Client: The target is a type II toxin-antitoxin system HicB family antitoxin from Peptoniphilaceae.

Target sequence: MAISQDVKAYPIYLKKIDGFYAVWNDSIPIATQGKTLEEALYMAKDAIELMAYDAFCNGEKIIDPDENVETEDDYDFKNFVVCDLYRYVRLDNENKVKKNCTIPESLAKAAENRGINFSKVLTYALEKEMEMV

Starting binder: MKKKWIKKLAKYAEISMEKVARLGERPEDGDSKRLLKRAKRHYERAKEFLASIKKEKKKKKKK

Folding the sequences together gives this model.
């Protein structure tokens, strides 16, 4: 089964401090924390996914993960978090808008006869053009 | 803990806080509450992180 190109594993670095875990990545600059290891991992994942959304809104992409990258700073653990780079885009897309468009009449009629959902097709084509899939 | 490491992580957290602030300046979205709530949670965690690091720094200073 192929993994979607919008789901990637990013390296993160953790340091255990009295009472919490600090977690960061230098390449996608995020820093956050959790009181437990699992919370810190979830917060790092969420932070990277937020950065991906910001990049998308600016017409950009965040960099791909590099499993060989190292931080300059001391750490206790190097872990990876699986990030859905378009999670926040999909959350935003819960708000749908109408867009008027013109397509060839014979194509529109044929598509209607086949029961094709125009909105679904358009959404997927846009996601493809934006390299989200 | 190095001062440079603390300053770096504070900068990273502030980048996230700045992005949350920009999202809040989009009133025509009207229905971005879930997105803003998640970004605000990230902002609050960054603020807690900075406070925790400052406490650790004070514990190592003899005063």
């Amino acid at each position: 089964m192929a993994i979607s190109q919008d789901v990637k594993a990013y390296p993160i670095y953790l340091k255990k401090i009295d009472g919490f875990y600090a977690v960061w990545n230098d390449s996608i600059p995020i820093a956050t924390q959790g009181k437990t290891l699992e919370e810190a991992l979830y917060m790092a994942k969420d932070a990277i996914e937020l950065m991906a959304y910001d990049a998308f809104c600016n017409g950009e992409k965040i960099i791909d993960p590099d499993e060989n990258v190292e931080t300059e700073d001391d750490y206790d653990f190097k872990n990876f978090v699986v990030c859905d780079l378009y999670r926040y885009v999909r959350l935003d897309n819960e708000n749908k808008v109408k867009k008027n468009c013109t397509i060839p009449e014979s194509l529109a009629k044929a598509a209607e006869n086949r029961g094709i959902n125009f909105s679904k097709v358009l959404t997927y084509a846009l996601e493809k053009e934006m390299e989200m899939v | 803990m190095k001062k440079k490491w603390i300053k770096k992580l504070a900068k990273y957290a502030e980048i996230s806080m700045e992005k949350v602030a920009r999202l809040g300046e989009r009133p025509e979205d009207g229905d971005s509450k879930r997105l803003l709530k998640r970004a605000k949670r990230h902002y609050e965690r960054a603020k807690e992180f900075l406070a925790s690091i400052k406490k650790e720094k004070k514990k190592k200073k003899k005063k």

Consultant: All structures and binding changes here are computational predictions, not experimental observations.

Client: Binder Ala13 grazes target Ala31, and binder Leu35 rests against target Tyr53 and Tyr88. Will Ala13Pro with Leu35Ala let the binder engage the target more strongly?

Consultant: No, less strongly, the model predicts, and it finds no reliable pose. Proline may distort the first helix and alanine may sacrifice hydrophobic packing, but their effects can't be separated.

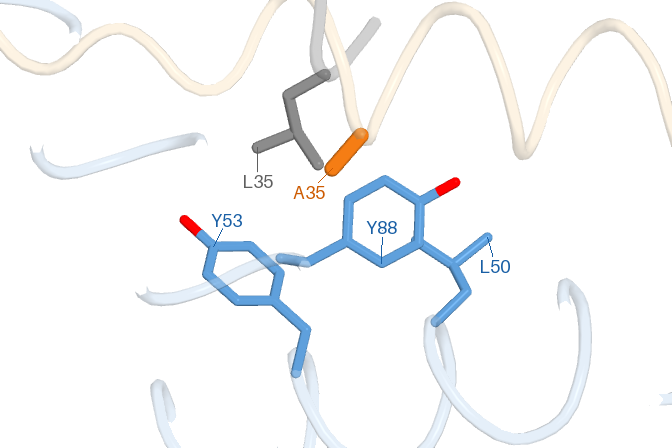
Leu35Ala near target Leu50, Tyr53 and Tyr88, with the old side chain gray, the new one orange and target residues blue. Each close-up shows one of several predicted models, with close polar atoms joined by dashes; the discussion ignores those that don't recur across predictions.

Client: Binder Arg34 forms a salt bridge with target Glu94, while binder Phe49 sits against target Phe20, Ala22, Ala31 and Gln33. Could Arg34His with Phe49Tyr weaken the interaction?

Consultant: Yes, it likely does, and the modelled placement is uncertain. Losing the salt bridge or burying a hydroxyl could each be responsible.

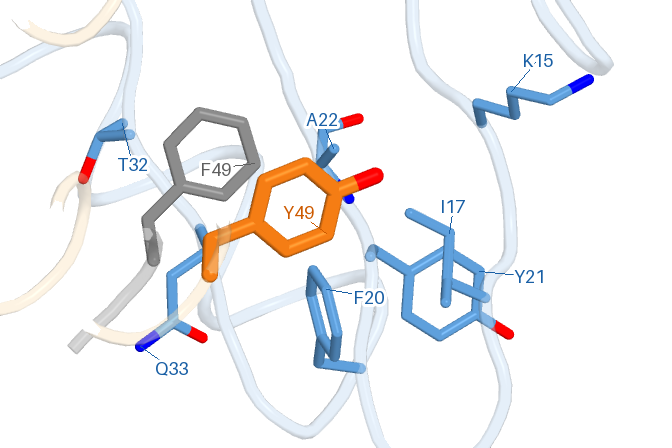
Phe49Tyr overlaid on the parent pose, near target Phe20, Ala22 and Gln33.

Client: Binder Ile53, in the second helix, just brushes target Phe20. Briefly: Ile53Thr and binding?

Consultant: Predicted to impair it, with no dependable pose. So slight a contact explains little, though threonine is less hydrophobic and less favorable in helices.

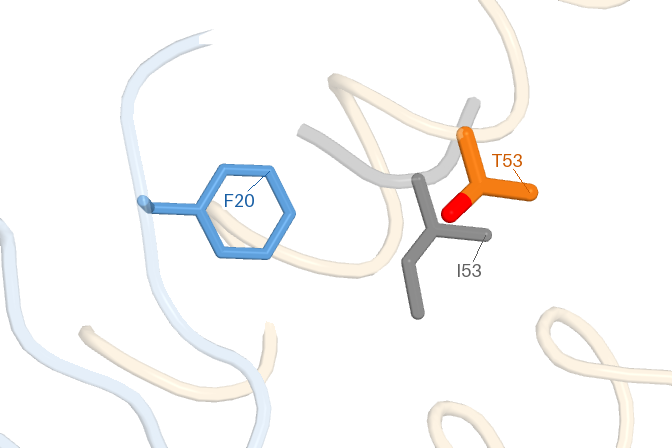
Ile53Thr overlaid on the parent pose, beside target Phe20.

Client: Binder Trp5 contacts target Lys15, Ile17, Ala22, Trp24 and Asp73. Binder Tyr12 hydrogen-bonds to target Asp26 and lies along Pro29, Ile30 and Ala31. Identify the impact of Trp5Phe with Tyr12Met on binding strength.

Consultant: Predicted strength decreases, and the mutant can't be placed confidently. One ring shrinks and another disappears with its hydroxyl; either change might matter.

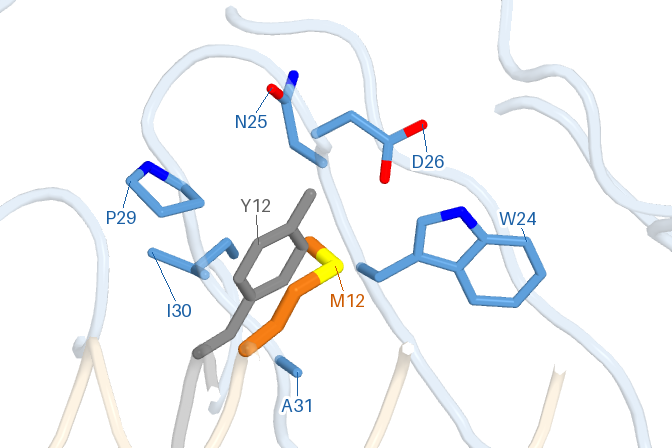
Tyr12Met among target Asp26, Pro29, Ile30 and Ala31.

Client: Binder Glu56 touches target Ile17, close to the like charge of target Asp18. Will pairing Tyr12Met with Glu56Ala make the binder engage more strongly?

Consultant: No, weaker binding is expected, with no clear pose. Any relief of repulsion seems insufficient. Suspicion falls on the recurring Tyr12Met, although neither pair isolates it.

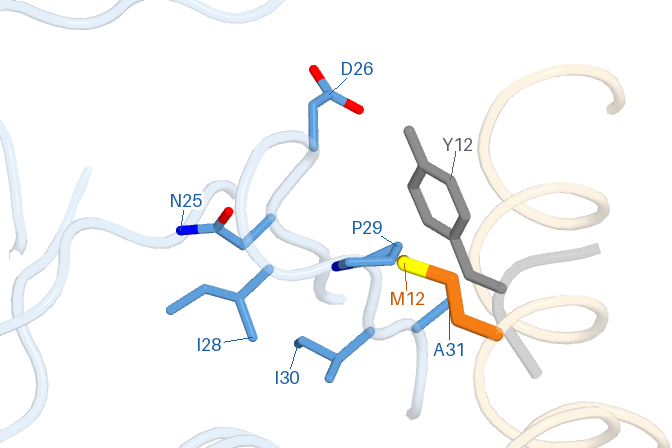
Tyr12Met overlaid on the parent pose, near target Asp26, Pro29 and Ile30.

Client: Binder Arg26, in the loop between the helices, lightly touches target Tyr53 and Cys57. Could Arg26Val weaken the interaction?

Consultant: Yes, weakening is predicted, and the pose is unresolved. Those faint contacts don't explain it; perhaps branched valine suits the loop poorly.

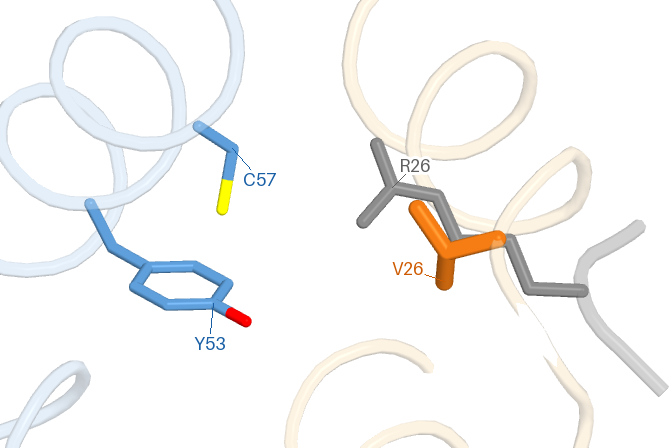
Arg26Val beside target Tyr53 and Cys57.

Client: Back to binder Phe49, against target Phe20, Ala22, Ala31 and Gln33. Briefly: Phe49Tyr alone and binding?

Consultant: It impairs predicted binding, leaving no trustworthy pose. Only a hydroxyl is added, so this largely nonpolar patch may lack room or a hydrogen-bond partner for it. The starting design remains the parent sequence.

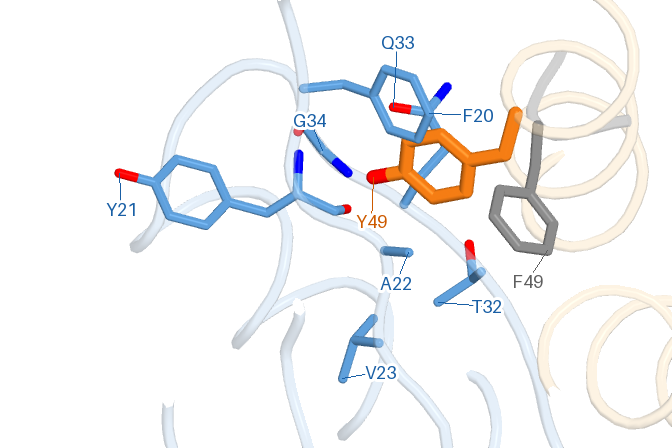
Phe49Tyr overlaid on the parent pose, near target Phe20, Ala22, Thr32 and Gln33.

Client: Binder Trp5 spans target Lys15, Ile17, Ala22, Trp24 and Asp73. What impact does Trp5Phe alone have on binding strength?

Consultant: Computed strength increases, and this mutant becomes the parent sequence. Phenylalanine retains target Lys15, Trp24 and Asp73, while binder Phe49 gains target Thr32. The smaller ring may seat the binder better. This also implicates Tyr12Met in their earlier pairing.

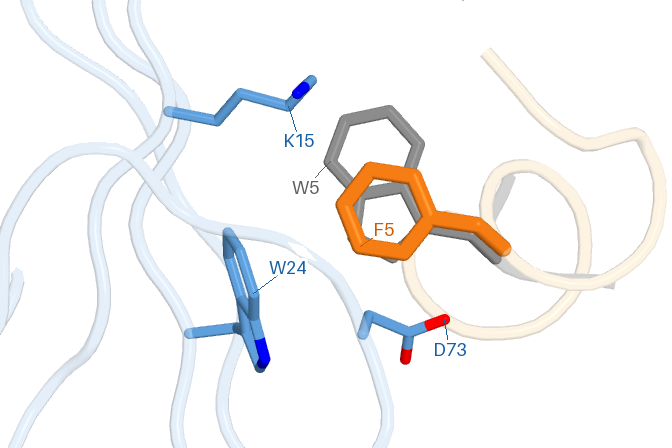
Trp5Phe near target Lys15, Trp24 and Asp73, with the old binder overlaid on the new pose.

Client: Binder Lys19 lies against target Met51 and forms a salt bridge with target Asp54. Will Lys19Thr give stronger engagement?

Consultant: No, predicted binding is far weaker, with no convincing pose. Short, neutral threonine probably can't replace either the lysine's packing or its charge.

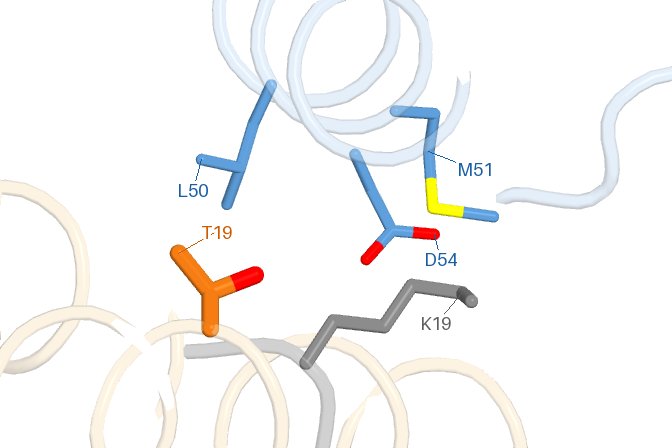
Lys19Thr overlaid on the parent pose, near target Leu50, Met51 and Asp54.

Client: Binder Arg34 pairs with target Glu94. Could Arg34Thr weaken the interaction?

Consultant: Unlikely; it is expected to stay similar, and the mutation isn't kept. Threonine trades the salt bridge for contact with target Leu91, suggesting that this charge pair is replaceable.

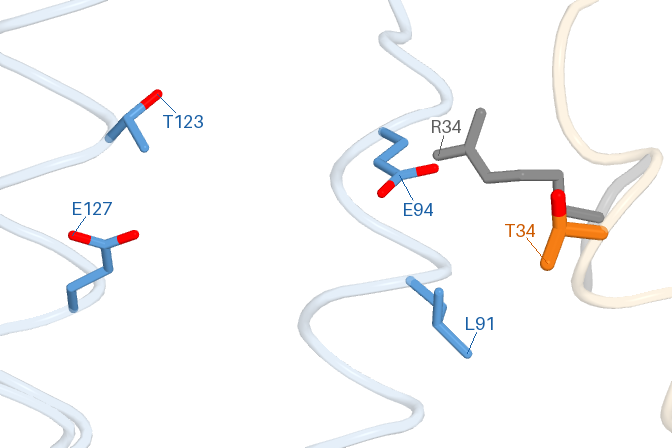
Arg34Thr among target Leu91, Glu94, Thr123 and Glu127.

Client: Take binder Lys19 again, with its contacts to target Met51 and Asp54. In short: Lys19His and binding?

Consultant: The model says it impairs binding and leaves the placement uncertain. Histidine is shorter and mostly uncharged, so both replacements suggest that target Asp54 favors a long, positive partner.

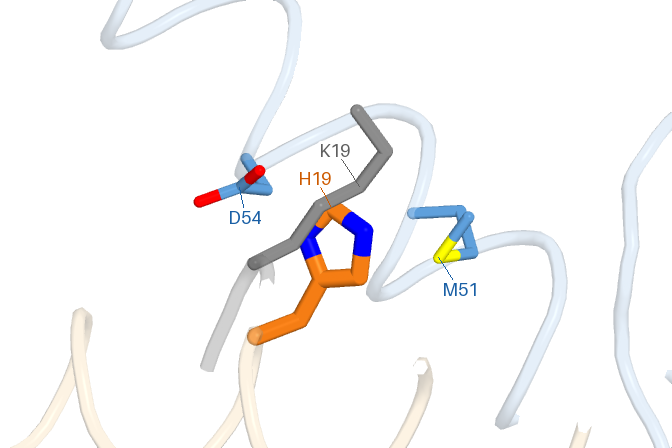
Lys19His beside target Met51 and Asp54.

Client: In the parent sequence, binder Leu35 contacts target Tyr53, Tyr88 and Asp92, while binder Lys37 has no stable partner. Identify the impact of Leu35Ile with Lys37Arg.

Consultant: Predicted binding strength increases, and both mutations join the parent sequence. Isoleucine keeps those contacts and adds target Leu91. Arginine reaches target Tyr124 and forms a salt bridge with target Glu127. The gain could come from either or both.

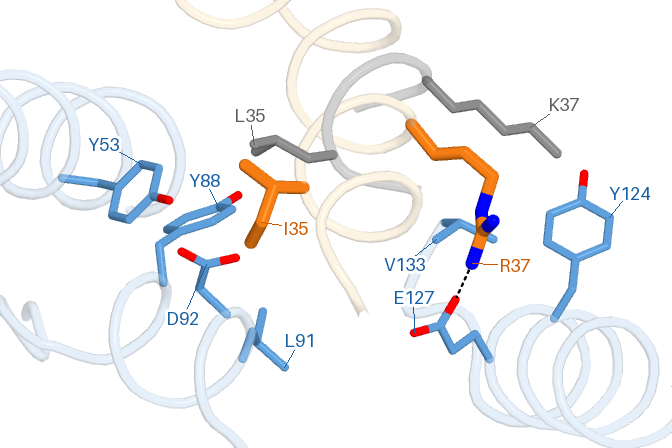
Leu35Ile and Lys37Arg with target Tyr53, Tyr88, Leu91, Tyr124 and Glu127.

Client: Binder Arg41 leans on target Val133. Will Arg41Phe let the binder engage more strongly?

Consultant: No, about as strongly in the model, so arginine stays. The ring meets target Met43 instead, while binder Arg45 loses its packing against target Gln33. The gains and losses may cancel.

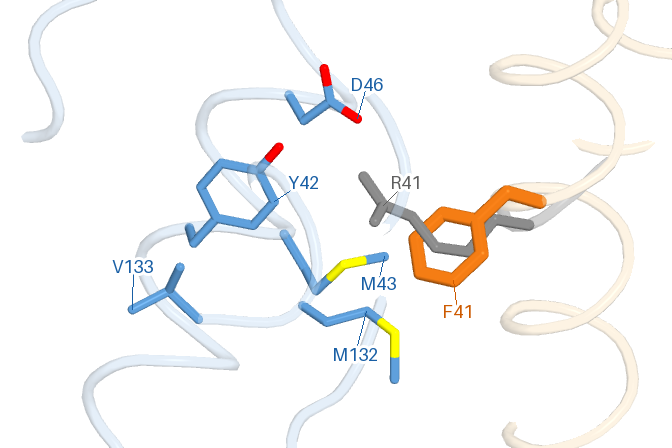
Arg41Phe near target Tyr42, Met43 and Val133.

Client: Binder Phe5 nestles against target Lys15, Trp24 and Asp73. Could Phe5Ile weaken the interaction?

Consultant: Yes, a large loss is predicted. Isoleucine gains target Asp74 but loses Trp24, and binder Met1, Arg41 and Arg45 also shed contacts. Since phenylalanine outperforms tryptophan too, a compact aromatic ring seems to fit best beside target Trp24.

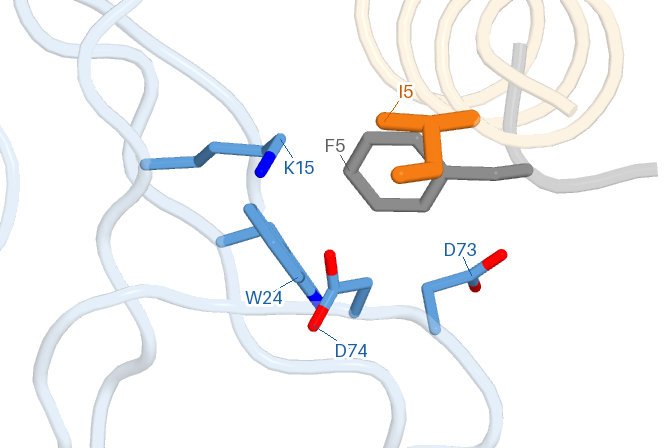
Phe5Ile among target Lys15, Trp24, Asp73 and Asp74.

Client: Asp31, in the binder's loop, currently forms a salt bridge with target Lys96. Briefly: Asp31Gly and binding?

Consultant: Essentially no predicted effect, so the parent sequence stands. Glycine makes no lasting contact, and binder Arg34, Arg37 and Arg41 lose some packing. These contacts may contribute little.

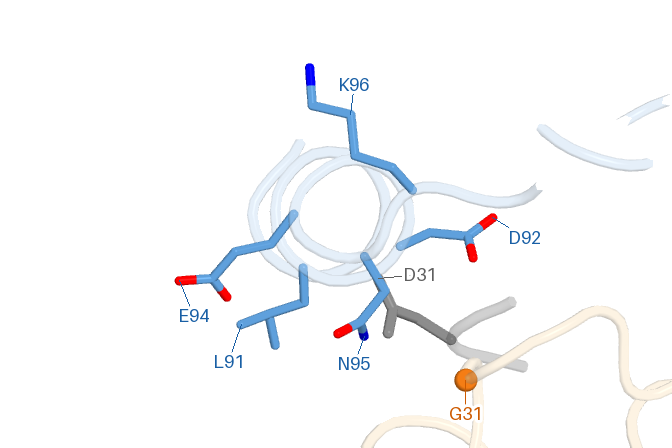
Asp31Gly near target Glu94, Asn95 and Lys96.

Client: Binder Ser16, in the first helix, scarcely reaches target Met51. How does Ser16Phe affect binding strength?

Consultant: Predicted strength increases greatly, and the mutation is kept. The ring contacts target Ile30, Ala31, Ala47 and Met51, probably filling a hydrophobic hollow that serine leaves empty. Binder Met1, Ile15 and Val20 gain contacts, while binder Phe5, Leu9 and Tyr12 lose some.

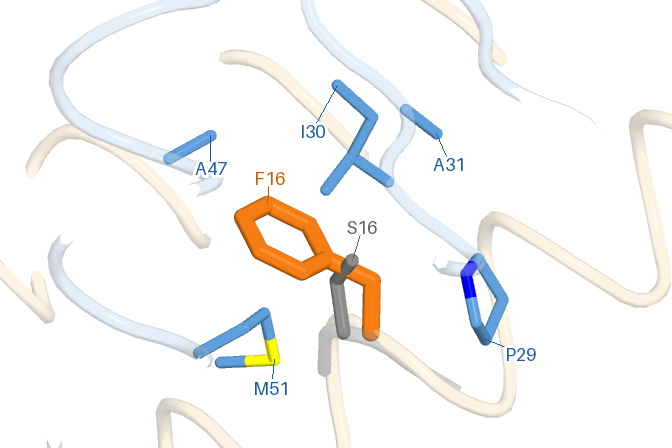
Ser16Phe among target Ile30, Ala31, Ala47 and Met51.

Client: Which design is best overall?

Consultant: The one carrying Trp5Phe, Ser16Phe, Leu35Ile and Lys37Arg. It has a confidently modelled interface and is predicted to bind far better than the start.

Its sequence: MKKKFIKKLAKYAEIFMEKVARLGERPEDGDSKRILRRAKRHYERAKEFLASIKKEKKKKKKK

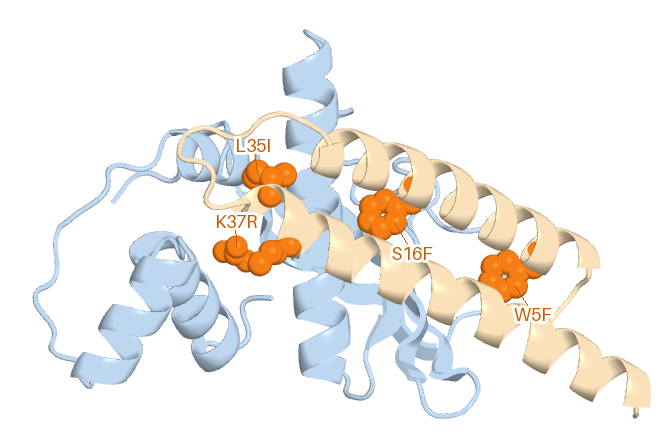
The final complex, with the target pale blue, the binder pale orange and side chains that differ from the start as orange spheres.

Client: What does this target want from a binder?

Consultant: The predictions favor phenylalanine at three binder positions: 5 against target Trp24, 16 between target Ile30 and Met51, and 49 over target Ala22 and Ala31. They also favor a long positive side chain at binder position 19 for target Asp54, and probably tyrosine at 12 to hydrogen-bond with target Asp26. Binder Ile35 and Arg37 are favored as a pair, offering hydrophobic packing near target Tyr53 and Tyr88 and a charge for target Glu127. Binder positions 31, 34 and 41 each tolerate the single mutation tried, without benefit.

On the binder, the predictions argue against losing the ring at 5, adding a hydroxyl at 49, or placing a shorter, neutral residue at 19. They also disfavor Ala13Pro with Leu35Ala, and both Arg26Val and Ile53Thr, so a residue with little target contact isn't necessarily free to change.